# Side-chain swaps at a nanobody interface

The target is an aminoglycoside phosphotransferase domain-containing protein from Aspergillaceae.

Target sequence: MEPMISPVSDPHSRDLEGDFPLDGRNLDSVTDEALAGFLESAPVLHKLGATKVVRLSRHLVMKGGGSVLPCEAETLNFVASKTGIRAPRVHRAFQVEDETQYFGTKGYIVMDFIAG

Starting nanobody, numbered sequentially: QVQLVESGGGLVQAGGSLRLSCAASGRTSSIKTMGWFRQAPGKEREFVAAINLISGDTYYADSVKGRFTISRDNAKNTVYLQMNSLKPEDTAVYYCAATARRDSPGSIKIVDLYWGQGTQVTVSS

A model of the two together, with the target as the first chain:
């Protein structure tokens, strides 16, 4: 019996050149609409309850979901600026109206991928 | 922009009731959803309740369902949180939150999220 084919490679196992949607692209050239779409199509790193983390490139991840709020982005940037602790920098954050979500919004945060 | 002002917090005995209010001002016609989050000392901010101002649909965290009721007065741009059967574990700072649609040129509906300053609720045993 053929094993069930996984639709998503394991992005933790290696840094795969050419496998990420933003390889060869500057984040500044990518619209919020395109980023929102990548939550559904980019390689999944984690699912955390109602939250997904996807790899956008070798250097970037995006966290998205109905529980993702702008205060999380502000906290990450504060930690990076004040403590000397290595923390992912936030490059982009936005919210989209989504009436299927309990608070009517789905949040997106683009930040550094920090390899272990 | 949108400003949110909470009121109605205070000290109450377990089993008691309290009503929080959140008044919105500024570009209030852009607001789609309003609600309440809370944050107890040493814990992450957590969702409590929300109301969609267009549809009237309401949502509640499991921990408060059946005890708390969110309601609205659209003429006053105000939402209320009626908190009944209060327990010591309901002790927290309660934050009003609102989502407001940004005028954006794309097809995607970008929203901004606004917060009030918070109001303390303390439930004593």
């Amino acid at each position: 019996m053929e094993p069930m084919i996984s639709p998503v490679s394991d992005p933790h196992s290696r840094d795969l050149e050419g496998d990420f949607p933003l390889d060869g692209r500057n984040l500044d050239s990518v619209t919020d609409e395109a980023l929102a779409g990548f939550l559904e199509s980019a390689p999944v790193l984690h699912k955390l309850g109602a939250t997904k983390v996807v790899r956008l490139s070798r250097h970037l991840v995006m966290k998205g979901g109905g529980s993702v709020l702008p205060c999380e982005a502000e906290t990450l940037n504060f930690v990076a600026s004040k403590t000397g602790i290595r923390a992912p920098r936030v490059h982009r954050a936005f919210q989209v109206e989504d009436e299927t979500q309990y608070f009517g919004t789905k949040g997106y945060i683009v930040m550094d991928f920090i390899a272990g | 922009q949108v400003q949110l002002v909470e009121s109605g917090g205070g000290l109450v005995q377990a089993g008691g009731s309290l009503r929080l209010s959140c008044a919105a001002s500024g570009r209030t016609s852009s607001i789609k959803t309003m609600g309440w989050f809370r944050q107890a000392p040493g814990k992450e901010r957590e969702f409590v309740a929300a109301i969609n101002l267009i549809s009237g649909d309401t949502y509640y965290a499991d921990s408060v369902k059946g005890r708390f009721t969110i309601s609205r007065d659209n003429a006053k741009n105000t939402v209320y949180l009626q908190m009944n059967s209060l327990k010591p574990e309901d002790t927290a700072v309660y934050y009003c939150a609102a989502t407001a649609r940004r005028d954006s040129p794309g097809s995607i509906k970008i929203v901004d999220l606004y917060w009030g300053q918070g109001t303390q609720v303390t439930v004593s045993s």

All structures and binding effects described here, however plausible, are computed rather than measured.

## CDR3 at target Asp32 and the surrounding contacts

The first candidate carries G106S+I110Y, and computed binding goes up. Binder Ile110 only rests against target Asp32, whereas Tyr110 also hydrogen-bonds to it and reaches target Phe94. Position 106 makes no lasting contact as either residue, so the tyrosine is the likelier cause, although the swaps are not separated. This candidate becomes the working design.

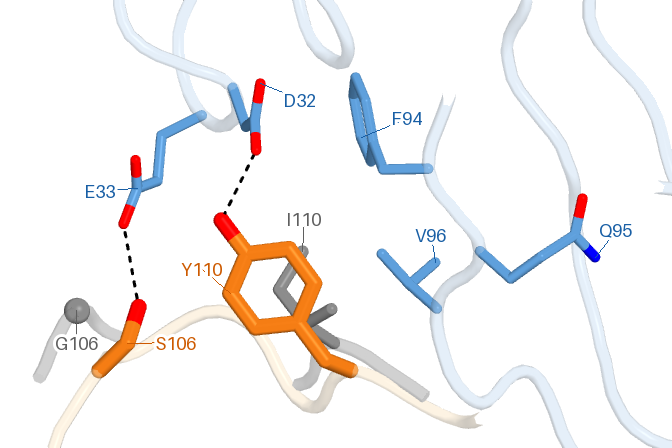
I110Y and G106S near target Asp32 and Phe94, with old side chains in gray, new ones in orange and target residues in blue. Throughout, dashed lines are the polar contacts of just the one model drawn; some don't hold up in repeat predictions, and the text doesn't count them.

With Y110F, the modelled interface deteriorates sharply. The phenylalanine still lies against target Asp32 and Phe94 and adds Glu33 and Val96, but the hydrogen bond is gone, and binder Ile108 loses Asp32. This acidic site appears to value a hydrogen-bond donor above extra packing, and Tyr110 stays.

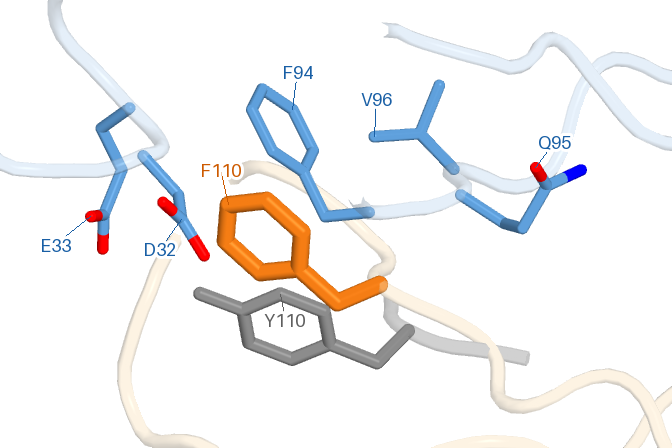
Y110F beside target Asp32, Glu33, Phe94 and Val96.

Y59R+R101M+S106K+Y110S sends computed binding far down and is discarded. Binder Arg59 gains hydrogen bonds to the backbone of target Glu99 and Gln101, while binder Lys106 finds no stable partner. Met101 cannot keep the binder's salt bridge to target Glu97, and the small Ser110 gives up target Asp32 and Phe94. These losses plausibly outweigh the new bonds.

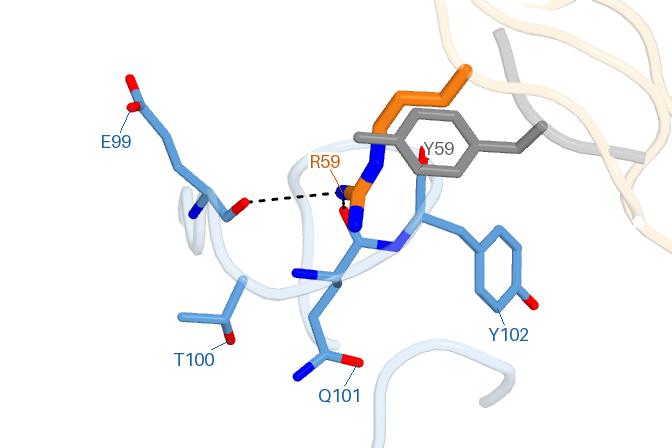
Y59R with target Glu99, Gln101 and Tyr102.

Computed binding also drops steeply for G35W+N52R+S107N+V111G, which is set aside. The candidate cannot be placed reliably on the target, so its contacts are unknown. In the working design, Val111 pairs its backbone with target Gln95 and covers the strand through Glu97, while the other replaced residues only graze the target. Losing that valine or crowding target Phe103 with tryptophan could each be responsible.

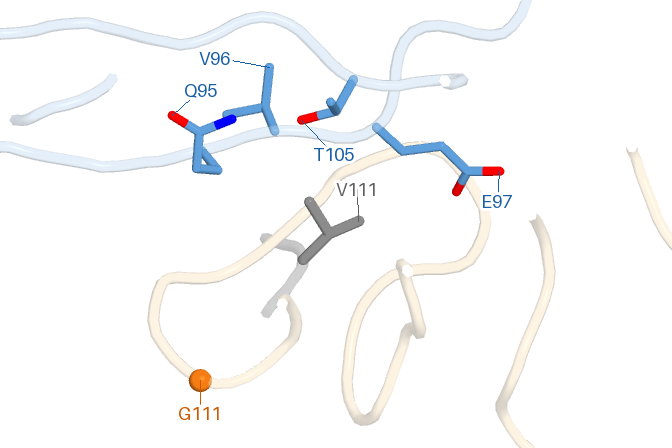
V111G laid onto the earlier design's pose, beside target Gln95, Val96 and Glu97.

## Around target Pro70 and Phe103

L113I improves the modelled interface and enters the working design. Leucine touches target Leu69 and Pro70; isoleucine keeps Pro70 and trades Leu69 for Gln95. Nearby, binder Thr99 exchanges its packing against target Phe103 and Thr105 for a hydrogen bond to the Phe103 backbone. Since the isomers are similarly hydrophobic, the benefit probably comes from shape.

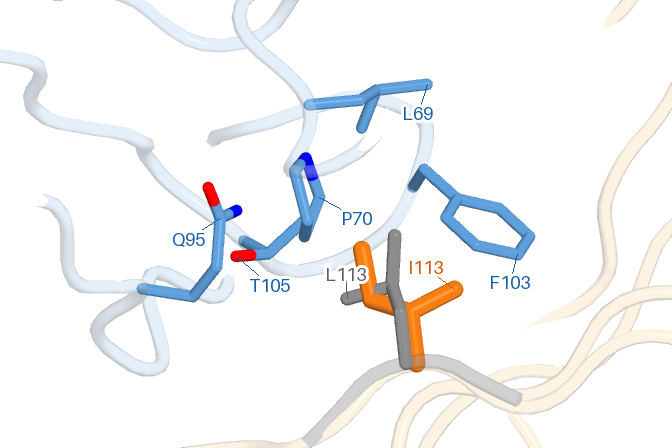
L113I among target Leu69, Pro70, Gln95 and Phe103.

For K32A+D57S+T99V+D103G, computed binding goes up, and all four swaps are carried forward. Binder Val99 gives up threonine's hydrogen bond and settles against target Phe103 and Thr105, and binder Ile113 now reaches Phe103 too. Ala32 largely withdraws from target Glu97, against which binder Arg101 gains packing. Binder positions 57 and 103 have no persistent contacts before or after. A more hydrophobic surround for the target's ring is a reasonable explanation, though no swap is isolated.

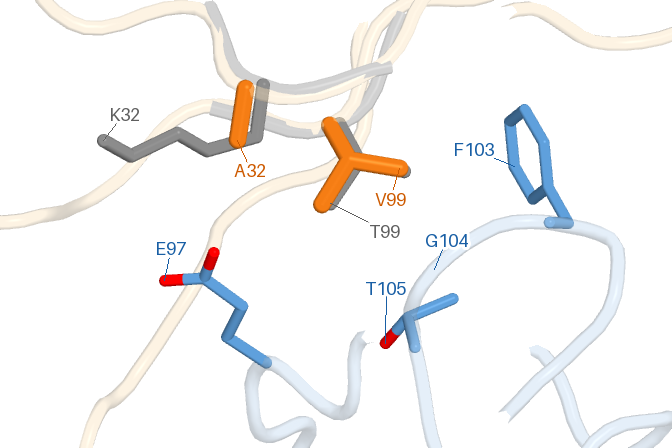
T99V and K32A with target Glu97, Phe103 and Thr105.

## CDR3 and the target's acidic residues

The reversion Y110I lowers computed binding, so the tyrosine is retained. Isoleucine still meets target Asp32 but neither hydrogen-bonds to it nor reaches Phe94, which supports a role for tyrosine in the first candidate's gain. The contacts do not explain why phenylalanine, in an earlier background, costs more than isoleucine.

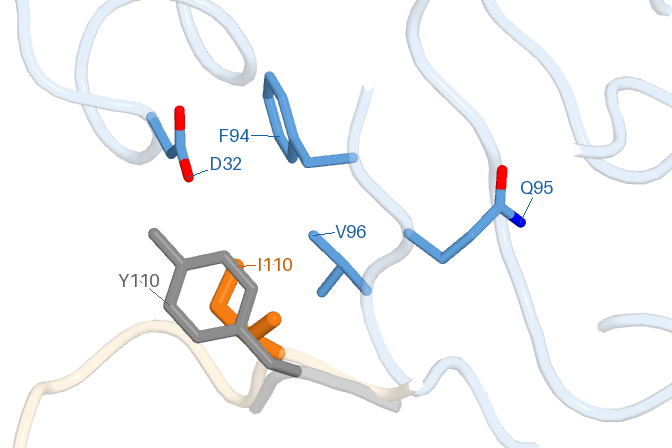
Y110I beside target Asp32 and Phe94.

K109R leaves computed binding essentially unchanged and is not adopted. Arginine preserves lysine's backbone pairing with target Glu97, adds a hydrogen bond and packing there, and forms salt bridges with target Glu97 and Glu99. Such ion pairs may gain little more than they cost in lost hydration and flexibility.

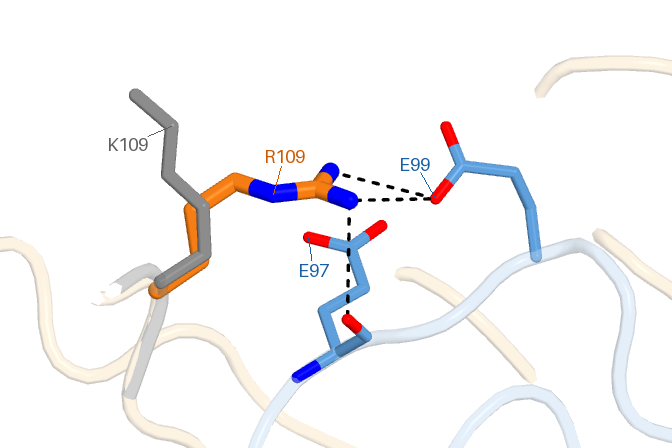
K109R with target Glu97 and Glu99.

Under R101K+I108T, the modelled interface deteriorates, and neither swap is kept. Binder Lys101 maintains the salt bridge to target Glu97 without arginine's packing. Binder Thr108 hydrogen-bonds to target Glu33 but loses isoleucine's close fit against Asp32, Glu33 and Val96. Polar bonds seem not to compensate for the lost surface contact.

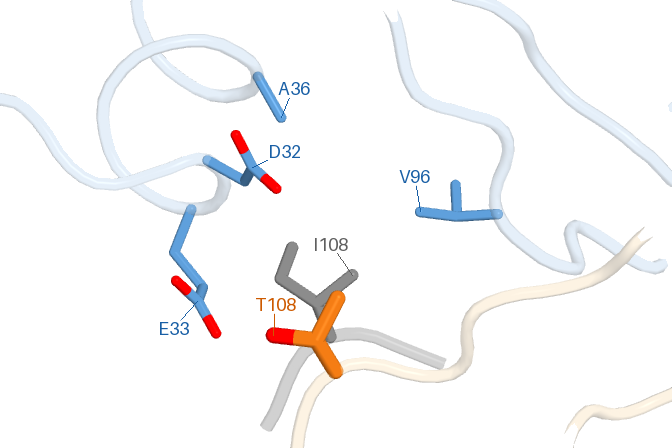
I108T near target Asp32, Glu33 and Val96.

## Along the target strand and its adjoining loop

V99H+I108G brings a large fall in computed binding and is rejected. No trustworthy binding arrangement emerges, so only the old contacts offer guidance. Histidine may fit poorly where binder Val99 meets target Phe103 and Thr105, and glycine removes the side chain that spans target Asp32, Glu33 and Val96.

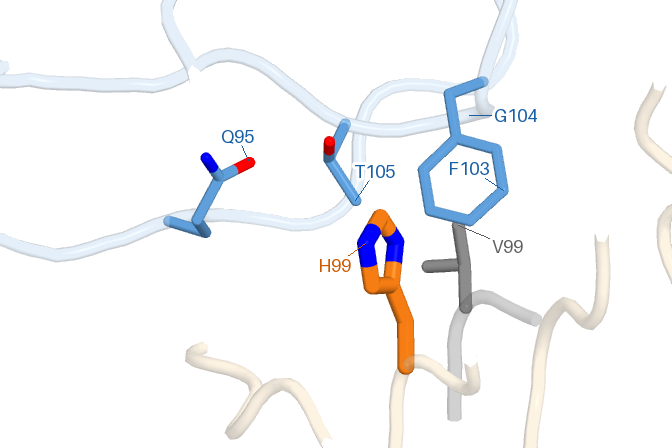
V99H with target Phe103, Gly104 and Thr105.

With Y59L+R101K+Y110T+I113V, the modelled interface deteriorates badly, and the working design stands. Binder Leu59 and Lys101 preserve the contacts with target Tyr102 and Glu97, respectively. Thr110, however, trades target Asp32 and Phe94 for Val96, and the shorter Val113 no longer reaches target Phe103. The loss of Tyr110 is a likely contributor, given the single swaps there.

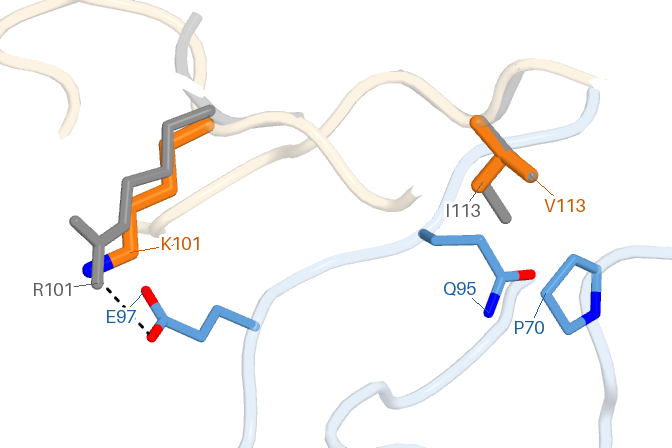
I113V and R101K near target Pro70, Gln95 and Glu97, with the old binder laid onto the new pose.

V99Y takes computed binding down, so valine remains. The tyrosine keeps target Phe103 and Thr105, adds Gly104 and Glu97, and hydrogen-bonds to the latter. These richer contacts do not account for the decline; one possibility is that a large ring strains a site suited to a compact residue.

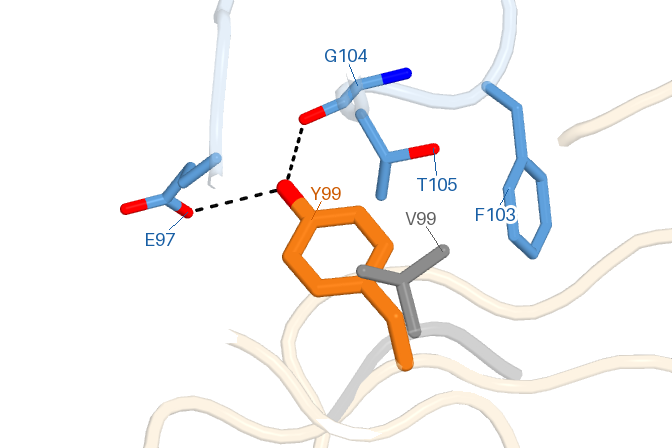
V99Y among target Glu97, Phe103, Gly104 and Thr105.

The candidate A50H+A97F+R101F+V111N shows much lower computed binding and is dropped. It has no dependable placement on the target. In the working design, Ala50 and Ala97 both border target Phe103, where larger residues could clash. The other swaps remove the charge that pairs with target Glu97 and put a polar amide where valine lies along the strand.

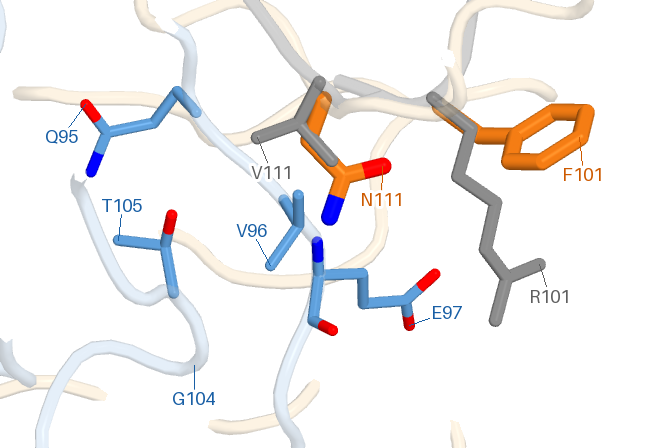
V111N and R101F laid onto the earlier design's pose, near target Gln95, Val96 and Glu97.

V111G alone makes the modelled interface deteriorate severely and is not kept. The binder's position again becomes uncertain, now through a single swap. Glycine could in principle still pair with the backbone of target Gln95, so valine probably matters both for covering Gln95, Val96 and Glu97 and for favoring an extended backbone.

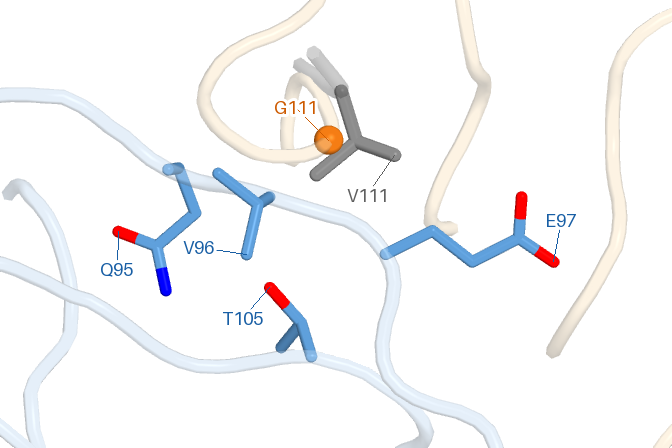
V111G on the earlier design's pose, with target Gln95, Val96, Glu97 and Thr105.

## CDR1 and CDR2 alongside CDR3

For G35L+Y110V, computed binding goes down heavily, and the candidate is discarded. No reliable complex is predicted. Valine lacks the hydroxyl that binder Tyr110 offers target Asp32, and leucine may intrude where binder Gly35 just brushes target Phe103. The two effects cannot be separated.

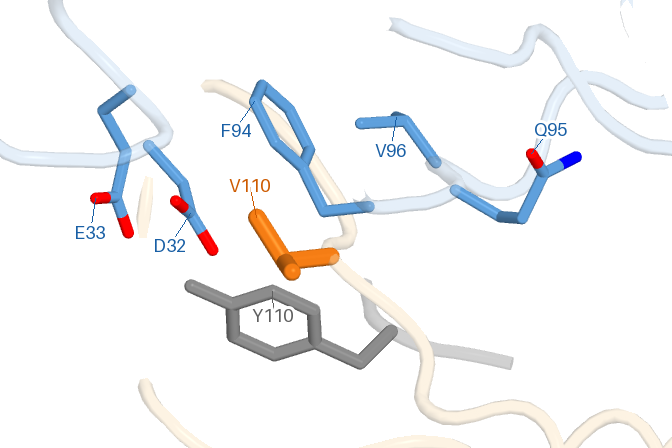
Y110V with target Asp32, Glu33 and Phe94.

After Y59F, computed binding holds about level, and the working design keeps Tyr59. Either ring rests against target Tyr102. The hydroxyl therefore appears dispensable here, unlike that of binder Tyr110, which has a hydrogen-bond partner on the target.

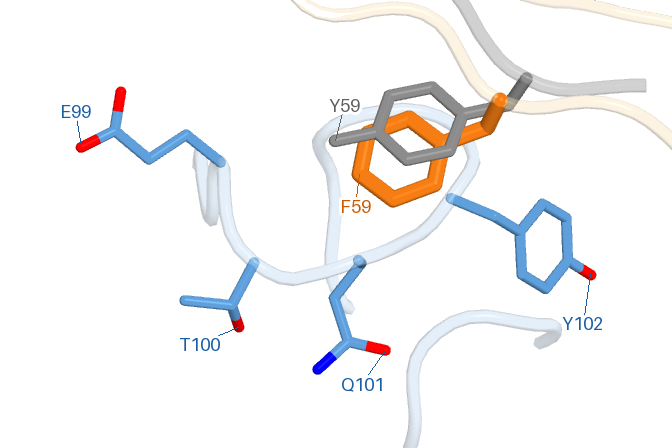
Y59F beside target Gln101 and Tyr102.

G35S+Y59M+V99E+R101G causes the modelled interface to deteriorate greatly and is rejected. The binder docks differently: its Glu99 meets target Pro70 and Cys71, its Met59 moves to target Ser67, Leu69 and Phe103, and its Ser35 skims target Leu69 and Cys71. Gly101 loses the salt bridge to target Glu97. Removing a positive charge and adding a negative one near that glutamate plausibly disfavors the original arrangement.

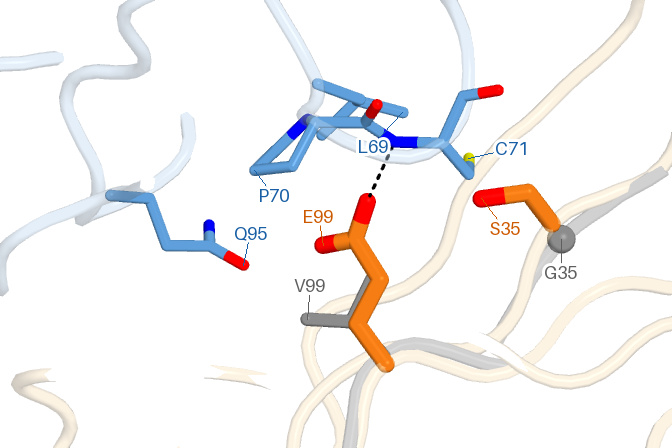
V99E and G35S near target Leu69, Pro70 and Cys71, with the old binder laid onto the new pose.

## The interface as a whole

The best design overall is the working design carrying K32A+D57S+T99V+D103G+G106S+I110Y+L113I. Its computed binding is far above that of the starting nanobody, and its interface is predicted with confidence.

Final sequence: QVQLVESGGGLVQAGGSLRLSCAASGRTSSIATMGWFRQAPGKEREFVAAINLISGSTYYADSVKGRFTISRDNAKNTVYLQMNSLKPEDTAVYYCAAVARRGSPSSIKYVDIYWGQGTQVTVSS

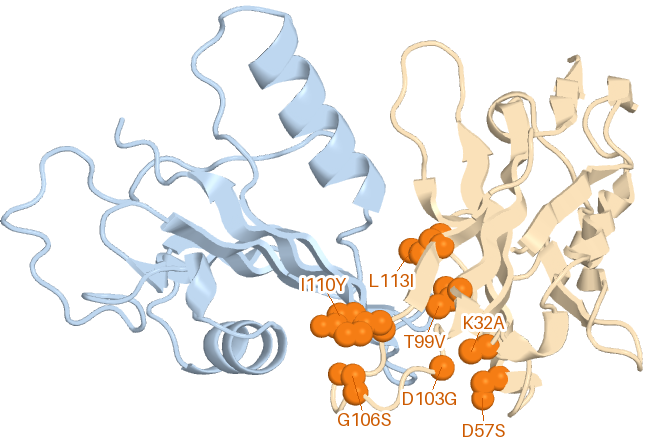
The final complex, with the target in pale blue, the binder in pale orange and side chains that differ from the start as orange spheres.

The predictions favor a binder whose CDR3 pairs with the target strand through the backbones of positions 109 and 111, with valine at 111. Beside these, tyrosine at 110 supplies a donor for target Asp32 and a ring for target Phe94. Isoleucine at 108 and arginine at 101, the partner of target Glu97, also appear preferred, though that evidence comes from combined swaps.

Around target Phe103, the predictions favor compact hydrophobic side chains, with binder Val99 and Ile113 joining Thr33, Phe37, Phe47, Ala50 and Ala97. Binder Trp115 covers target Leu69, and either tyrosine or phenylalanine at 59 serves against target Tyr102. The clearest things to avoid are glycine at 111, loss of Tyr110 and a large ring at 99; enlarging binder positions 35, 50 or 97 is also suspect. Added hydrogen bonds or salt bridges do not by themselves ensure higher computed binding.